Engineer: The target is a molecular chaperone from Enterobacteriaceae: MNAESPDTLFYHGTPVSSSWELTGLLLRDFFYAADTAALSQSLTAMSNYFIQEQHVTIKEVNWREVEYDFNRLFVGPQAVLAAPYSSVYLDAETLLMGKSTQQVKELYQALGIIIANENQTPEDHISYEIEACLLLVKNNTANAHHDALCWFISEHLALWLPQFVEKIINNAVTPSIKAAAMLLTNWFGELKSRVLL

The starting nanobody, numbered sequentially along its chain, is: QVQLVESGGGLVQAGGSLRLSCAASGFDTDVYDSHWYRQAPGKEREWVAAILAGGSNTHYADSVKGRFTISRDNAKNTVYLQMNSLKPEDTAVYYCNVVRLYLEGPTQNYWGQGTQVTVSS

Folding the sequences together gives this model.
């Protein structure tokens, strides 16, 4: 492994190897954003990868409006419009920390994946689920993680991501957040191609 | 202080056996994916075998499958590579590598300094 190039982006000790991987990292950073600076940084970097029909001019973005929209959709303190947790869409109670959260915890345990910043964010948060896919794809030597990826894609992500994106598209008021949601759909489509086909 | 120390390399006749050890200190290997890689002179480093975190799930490169066995002894904090039916093309420096997968944080990725394996015909 050679890390001497100053312009080479690294993830888990190796160079970022594709636009799919970079897009996934940017989507993870977007959904995990805790302040306006993180939000603007991730969306600005993502804008190079937006689907062409999504016309977003970064210089014209009002980042305070984007942050308000982001908080309305994903964070609170009001009831969120597009909760970024799989259990909200998959479990009968539609509550955080439900049965599907436990399934995701068990998947991470079986694969030796841990959360570096052990905070109170549930394991089924979209940012963690995106990154789990990135980790498993990157560390899939000899297809060691292929079965886990197939389950995660087909029996978990595919069952909730379309609903999550639909909630974003129907409720977001800023074009940049809508563009990010469309990019997530495209990114997931490419993940399916890489793993299932 | 995190350290990986490989040992067990040497000169062996074709058809022979060696057992490589990777002794870890400063962390527990059972929470890392552990790998063996090898690098022959003038060639790129190639992956040989893995034993995954949290269990005994093992994987091998096609070129060594059936001849090499990776294992872990948690009490000794050591990862092993048992190499049987050695061939001259197995000649390389063998490296131990451990990786801990983190969500929302940087990967921890450590390498040993390597141990030479030479298989004579």

Analyst: All structures and outcomes here are computed predictions, with no experimental check.

Engineer: Is binding to the target enhanced by the T107L mutation?

Analyst: No, predicted binding is diminished. Thr107, in the binder's CDR3, rests against the target's His12 and hydrogen-bonds to it. Leucine cannot make that bond, which may contribute, but the variant has no reliable placement to examine. We keep the starting design.

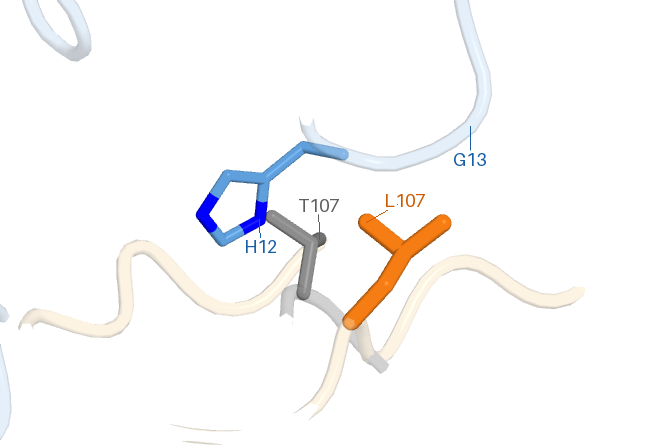
T107L near target His12 and Gly13, with the old side chain gray, the new one orange and target residues blue. Only one of the repeated predictions is pictured each time, with dashes for its possible hydrogen bonds; only those that persist from model to model count as bonds in the text.

Engineer: What does D33S do to affinity?

Analyst: It raises predicted affinity greatly, giving a new best design so far. Asp33, in CDR1, only grazes the target's Leu111 and His145, and serine makes no consistent contact. Elsewhere, binder Gly54 gains a backbone hydrogen bond with target Ala110, and binder His59 bonds to the backbone of target Ala144. Removing a poorly paired charge may let CDR2 settle closer. The binder's Arg100 loses target Ile114 and its Thr107 loses His12, so those contacts look dispensable here.

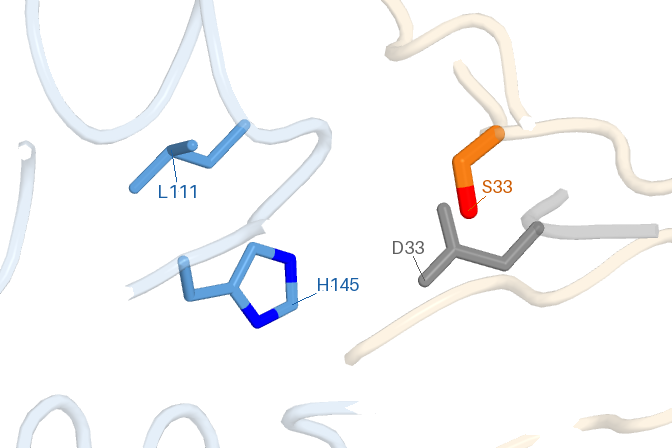
D33S beside target Leu111 and His145.

Engineer: In which direction do V31T and Y102V together push binding?

Analyst: Upward in the prediction, and both carry forward. In CDR1, Thr31 touches the target's Gly112 more lightly than valine does. In CDR3, Val102 keeps tyrosine's contact with target Ile114 and adds Ala116. Binder Arg100 now meets target Gly112 and Ile114, and binder Leu101 gains a backbone bond with Gly112, though binder Leu103 loses target Leu135. Valine favors an extended backbone, which could help CDR3 pair with the target's strand, but neither mutation can be credited alone.

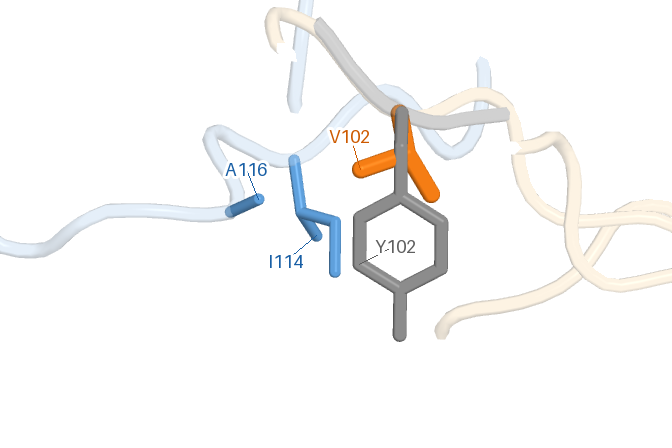
Y102V beside target Ile114 and Ala116.

Engineer: Tell me whether L101R affects how the binder binds.

Analyst: It seems to: predicted binding weakens sharply, so leucine stays. In the best design so far, Leu101 makes backbone bonds with the target's Gly112 and Ile114, while its side chain nestles against Ile113, Leu135 and Asn139. The arginine variant finds no dependable position. A long, charged side chain probably fits badly in this largely hydrophobic pocket.

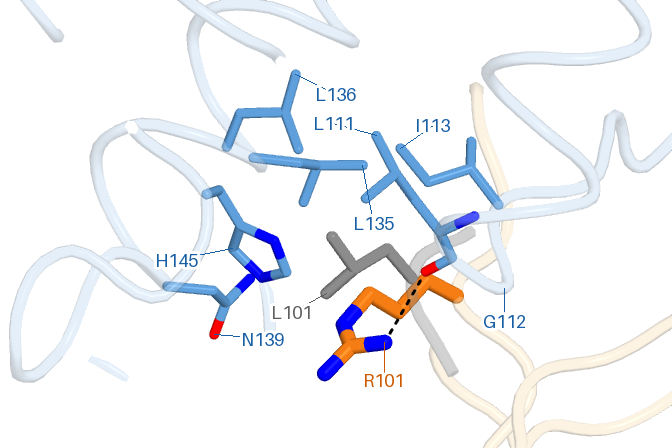
L101R among target residues including Ile113, Leu135 and Asn139.

Engineer: Is binding enhanced by L101H?

Analyst: No, it is predicted to be greatly diminished, and the mutation is dropped. How this variant sits is uncertain. Histidine is shorter than arginine and often neutral, but its flat, polar ring is probably a poor substitute for leucine against the target's Ile113 and Leu135.

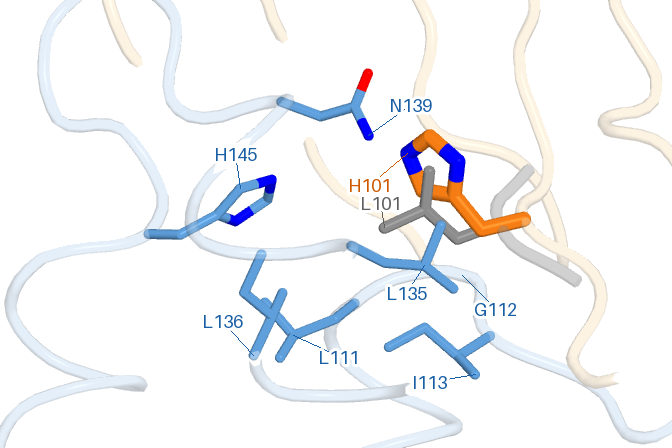
L101H with target Ile113, Leu135, Asn139 and their neighbors.

Engineer: What does L101I do to affinity?

Analyst: It leaves predicted affinity about the same. Isoleucine preserves the backbone bonds and the contacts with target Ile113, Leu135 and Asn139, and also reaches Leu136. Binder Pro106 picks up target His12 too. The pocket appears to accept either hydrocarbon shape at this size, but the added contacts bring no clear gain, so we keep Leu101.

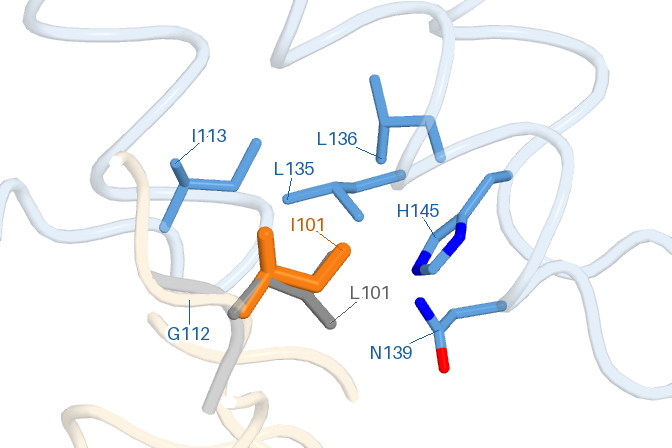
L101I near target Ile113, Leu135, Leu136 and Asn139.

Engineer: In which direction does L101E push binding?

Analyst: Steeply downward in the prediction, so it is set aside. Glutamate keeps the backbone bonds, still touches target Ile113 and hydrogen-bonds to Asn139. Binder Gly105 and Thr107 also gain bonds to target His12. However, position 101 loses target Leu135, and binder Leu103 loses target Ala132. The new hydrogen bonds probably cannot repay the cost of taking a charge out of water and giving up hydrophobic contact.

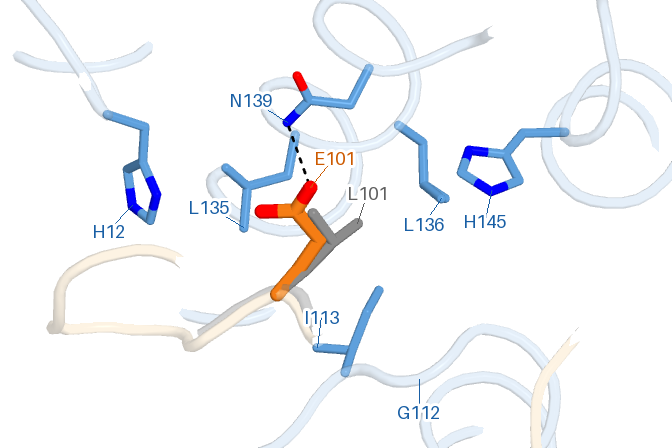
L101E with target Ile113, Leu135, Asn139 and His12.

Engineer: Tell me whether L52Y with L103I affects binding.

Analyst: It seems to: modelled binding weakens, and neither is kept. In CDR2, Leu52 just brushes the target's Ala110, Leu111, Ala144 and His145, whereas tyrosine lies more firmly against the latter pair. In CDR3, Leu103 sits among target Tyr108, Ile113, Ile115, Tyr128, Glu131 and Ala132, with backbone bonds to Ile114 and Ala116. Isoleucine retains all of that except Ala132, and binder Arg100 loses target Gly112. Either the bulkier ring or the altered branching could be responsible.

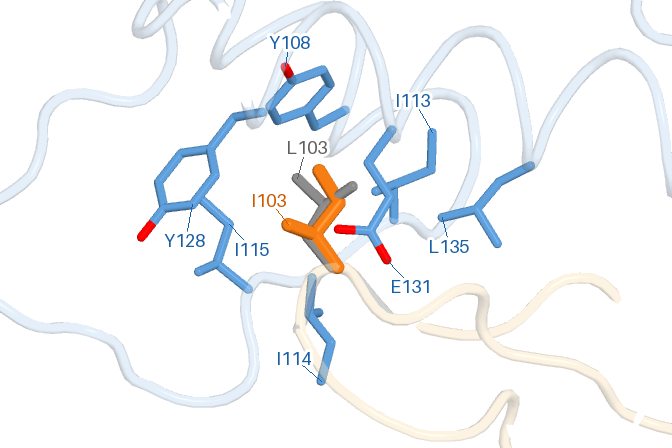
L103I among target Tyr108, Ile113, Ile115, Tyr128 and Glu131.

Engineer: Is binding enhanced by L103S?

Analyst: No, predicted binding is greatly diminished, so Leu103 stays. The variant cannot be positioned with confidence. Leucine fills a pocket lined by the target's Tyr108, Ile113, Ile115 and Tyr128, and a small, polar serine would presumably leave much of that space empty.

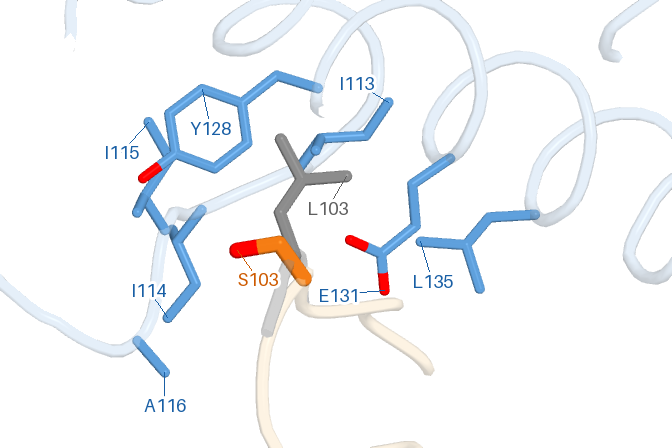
L103S laid onto the earlier design's pose, near target Ile113, Ile115, Tyr128 and Glu131.

Engineer: What does L101T do to affinity?

Analyst: It reduces predicted affinity sharply and is not retained. No trustworthy binding arrangement emerges. Threonine branches next to the backbone, as the tolerated isoleucine does, so branching is an unlikely culprit. More probably it is too short and polar to cover the target's Ile113 and Leu135.

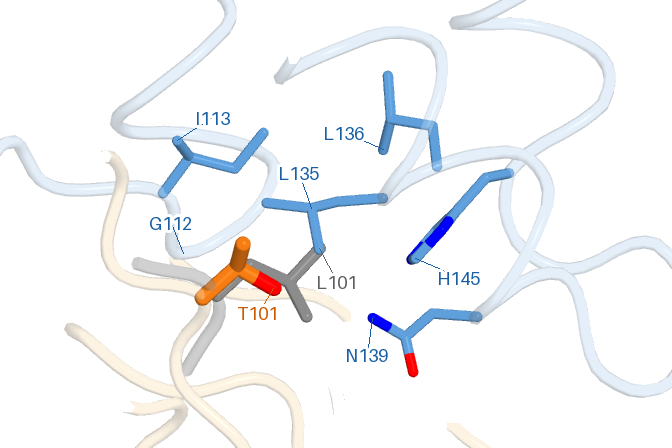
L101T beside target Ile113, Leu135 and Asn139.

Engineer: In which direction does V102L push binding?

Analyst: Far downward, by the prediction, and valine stays. Val102 lies against the target's Ile114 and Ala116, between binder residues whose backbones pair with that strand. The leucine variant has no clear placement. Since both side chains are hydrophobic, shape probably matters: leucine is longer and lacks the branch beside the backbone that favors a strand.

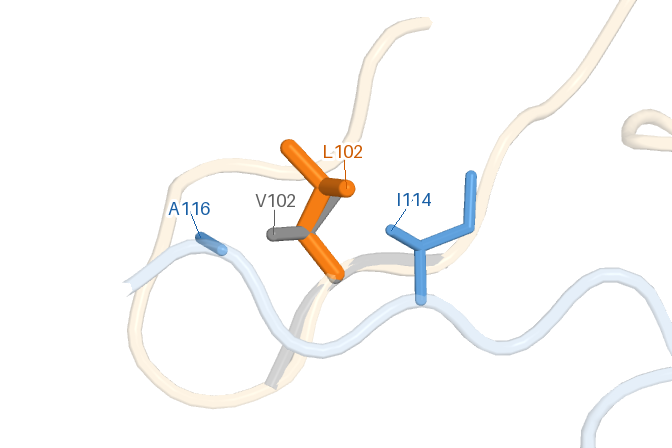
V102L next to target Ile114 and Ala116.

Engineer: Tell me whether V102K affects binding.

Analyst: It seems to: predicted binding weakens, though less than with leucine, and we keep valine. Lysine still touches the target's Ile114 and Ala116, plausibly through its hydrocarbon stem, while binder Arg100 loses target Gly112. A flexible side chain may adapt to the site yet support the strand less well.

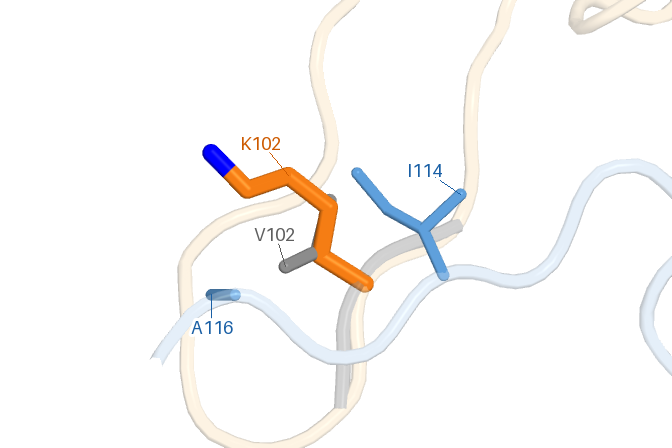
V102K alongside target Ile114 and Ala116.

Engineer: Is binding enhanced by combining S33Y and L101N?

Analyst: No, it is expected to be greatly diminished, and both are discarded. The variant's position is unresolved. Ser33 now lightly touches the target's Leu111, where tyrosine might crowd the interface. Asparagine puts a polar amide where leucine meets target Ile113 and Leu135. That fits the other polar replacements at 101, but this step cannot separate the mutations.

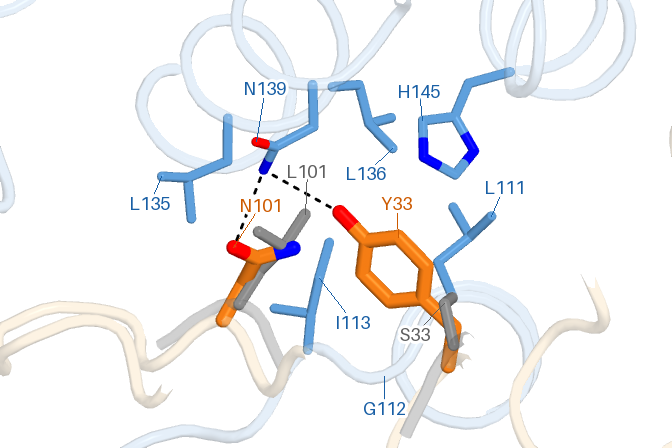
L101N and S33Y near target Leu111, Ile113, Leu135 and His145.

Engineer: What does V102M do to affinity?

Analyst: It reduces predicted affinity, so Val102 remains. Methionine touches the same target residues, Ile114 and Ala116, so the contacts do not explain the drop. Together with leucine and lysine, it suggests that this position prefers a compact side chain branched near the backbone.

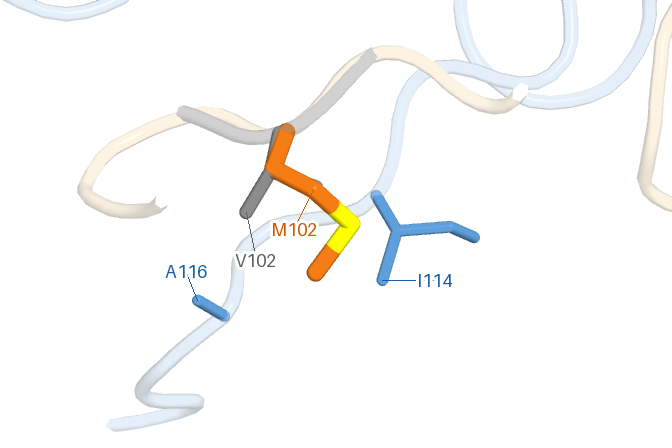
V102M against target Ile114 and Ala116.

Engineer: In which direction do L52S and L101I push binding?

Analyst: Sharply downward in the prediction, so neither carries forward. The variant has no credible placement. Because L101I alone changes little, suspicion falls on L52S or on the combination. Leu52's contacts with the target's Ala110, Leu111, Ala144 and His145 are light, but its bulk may shield that patch or support CDR2 in a way serine cannot.

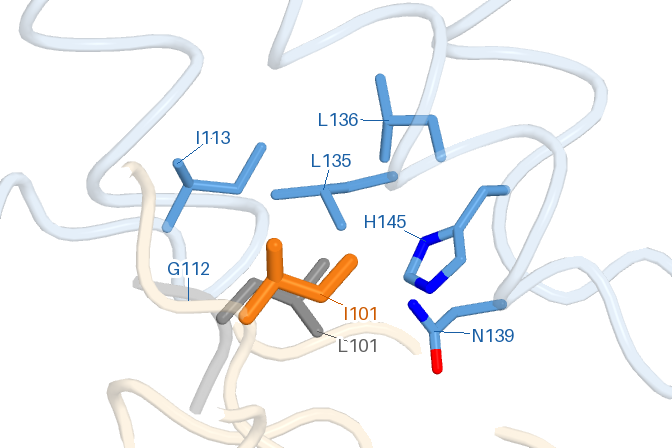
L101I with target Ile113, Leu135, Leu136 and Asn139.

Engineer: Tell me whether R100H with G105A affects binding.

Analyst: It seems to: predicted binding weakens, and the best design so far stands. Both lie in CDR3. Arg100 contacts the target's Gly112 and Ile114, while histidine keeps only Ile114. Position 105 skims target Ala116 as either glycine or alanine. Binder Leu101 also loses its backbone bond with Gly112 and its contact with target Leu135. Either mutation might shift the loop and unseat that leucine.

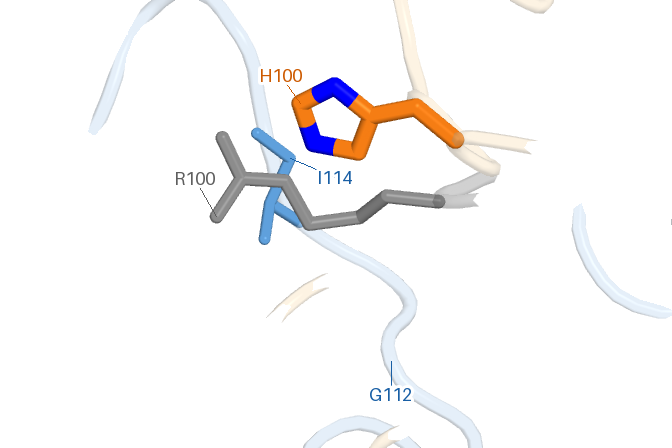
R100H beside target Gly112 and Ile114.

Engineer: Is binding enhanced by R100I?

Analyst: Yes, predicted binding is enhanced, and the mutation is kept. Isoleucine retains the contact with target Ile114 and gives up Gly112. Binder Thr31 now lies against target Gln109 and Gly112, and binder Ala53 gains a backbone bond with target Ala110. A compact, strand-favoring hydrophobic residue probably suits Ile114, and removing arginine may leave room for CDR1 and CDR2 to approach.

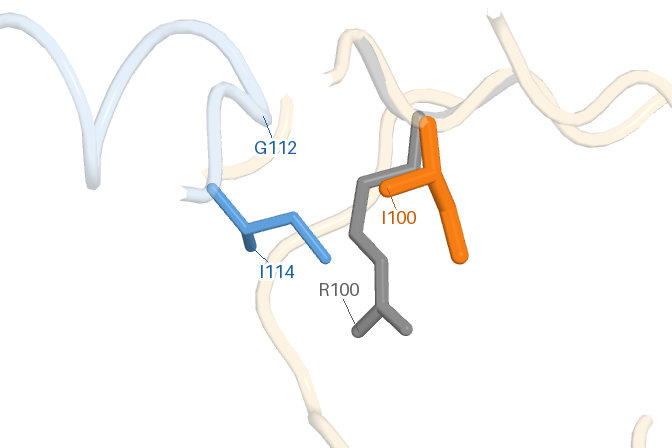
R100I near target Gly112 and Ile114.

Engineer: Which design comes out best overall?

Analyst: The one carrying V31T, D33S, R100I and Y102V. It has a confidently modelled interface and is predicted to bind far better than the starting design. Its sequence is: QVQLVESGGGLVQAGGSLRLSCAASGFDTDTYSSHWYRQAPGKEREWVAAILAGGSNTHYADSVKGRFTISRDNAKNTVYLQMNSLKPEDTAVYYCNVVILVLEGPTQNYWGQGTQVTVSS

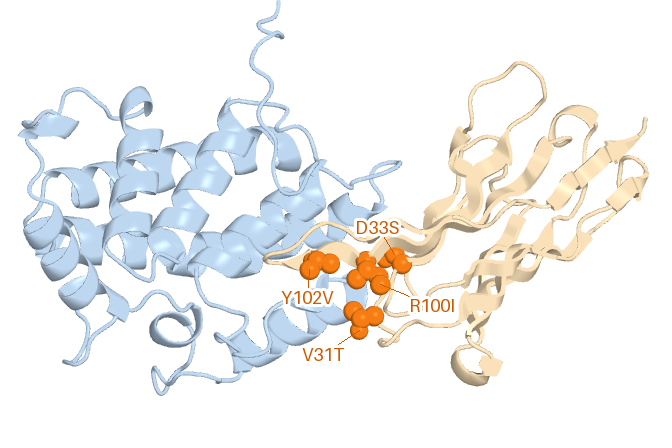
The whole final complex, with the target pale blue, the binder pale orange and side chains that differ from the start as orange spheres.

Engineer: What does this target want from a binder?

Analyst: The predictions favor a CDR3 that pairs its backbone with the target's Gly112, Ile114 and Ala116, anchored by hydrophobic side chains at binder positions 101 and 103. Position 101 takes leucine or isoleucine against target Ile113 and Leu135. Position 103 does best with leucine, of those tried, among target Tyr108, Ile115 and Tyr128. Beside these anchors, the favored residues are Ile100 and Val102, both branched near the backbone and resting on target Ile114.

Around that core, the predictions favor a small, uncharged serine at binder position 33 and keeping Leu52. Further support comes from the binder's Ala53 and Gly54 bonding to target Ala110, its Trp47 and His59 meeting the target's Thr141, Ala142 and Ala144, and its Glu104 bonding to target Tyr32, Asn117 and Tyr128, although none of these binder residues is varied here.

The predictions argue against polar or charged residues at 101, serine at 103 and longer side chains at 102. Extra hydrogen bonds do not appear to make up for a poorly filled hydrophobic pocket.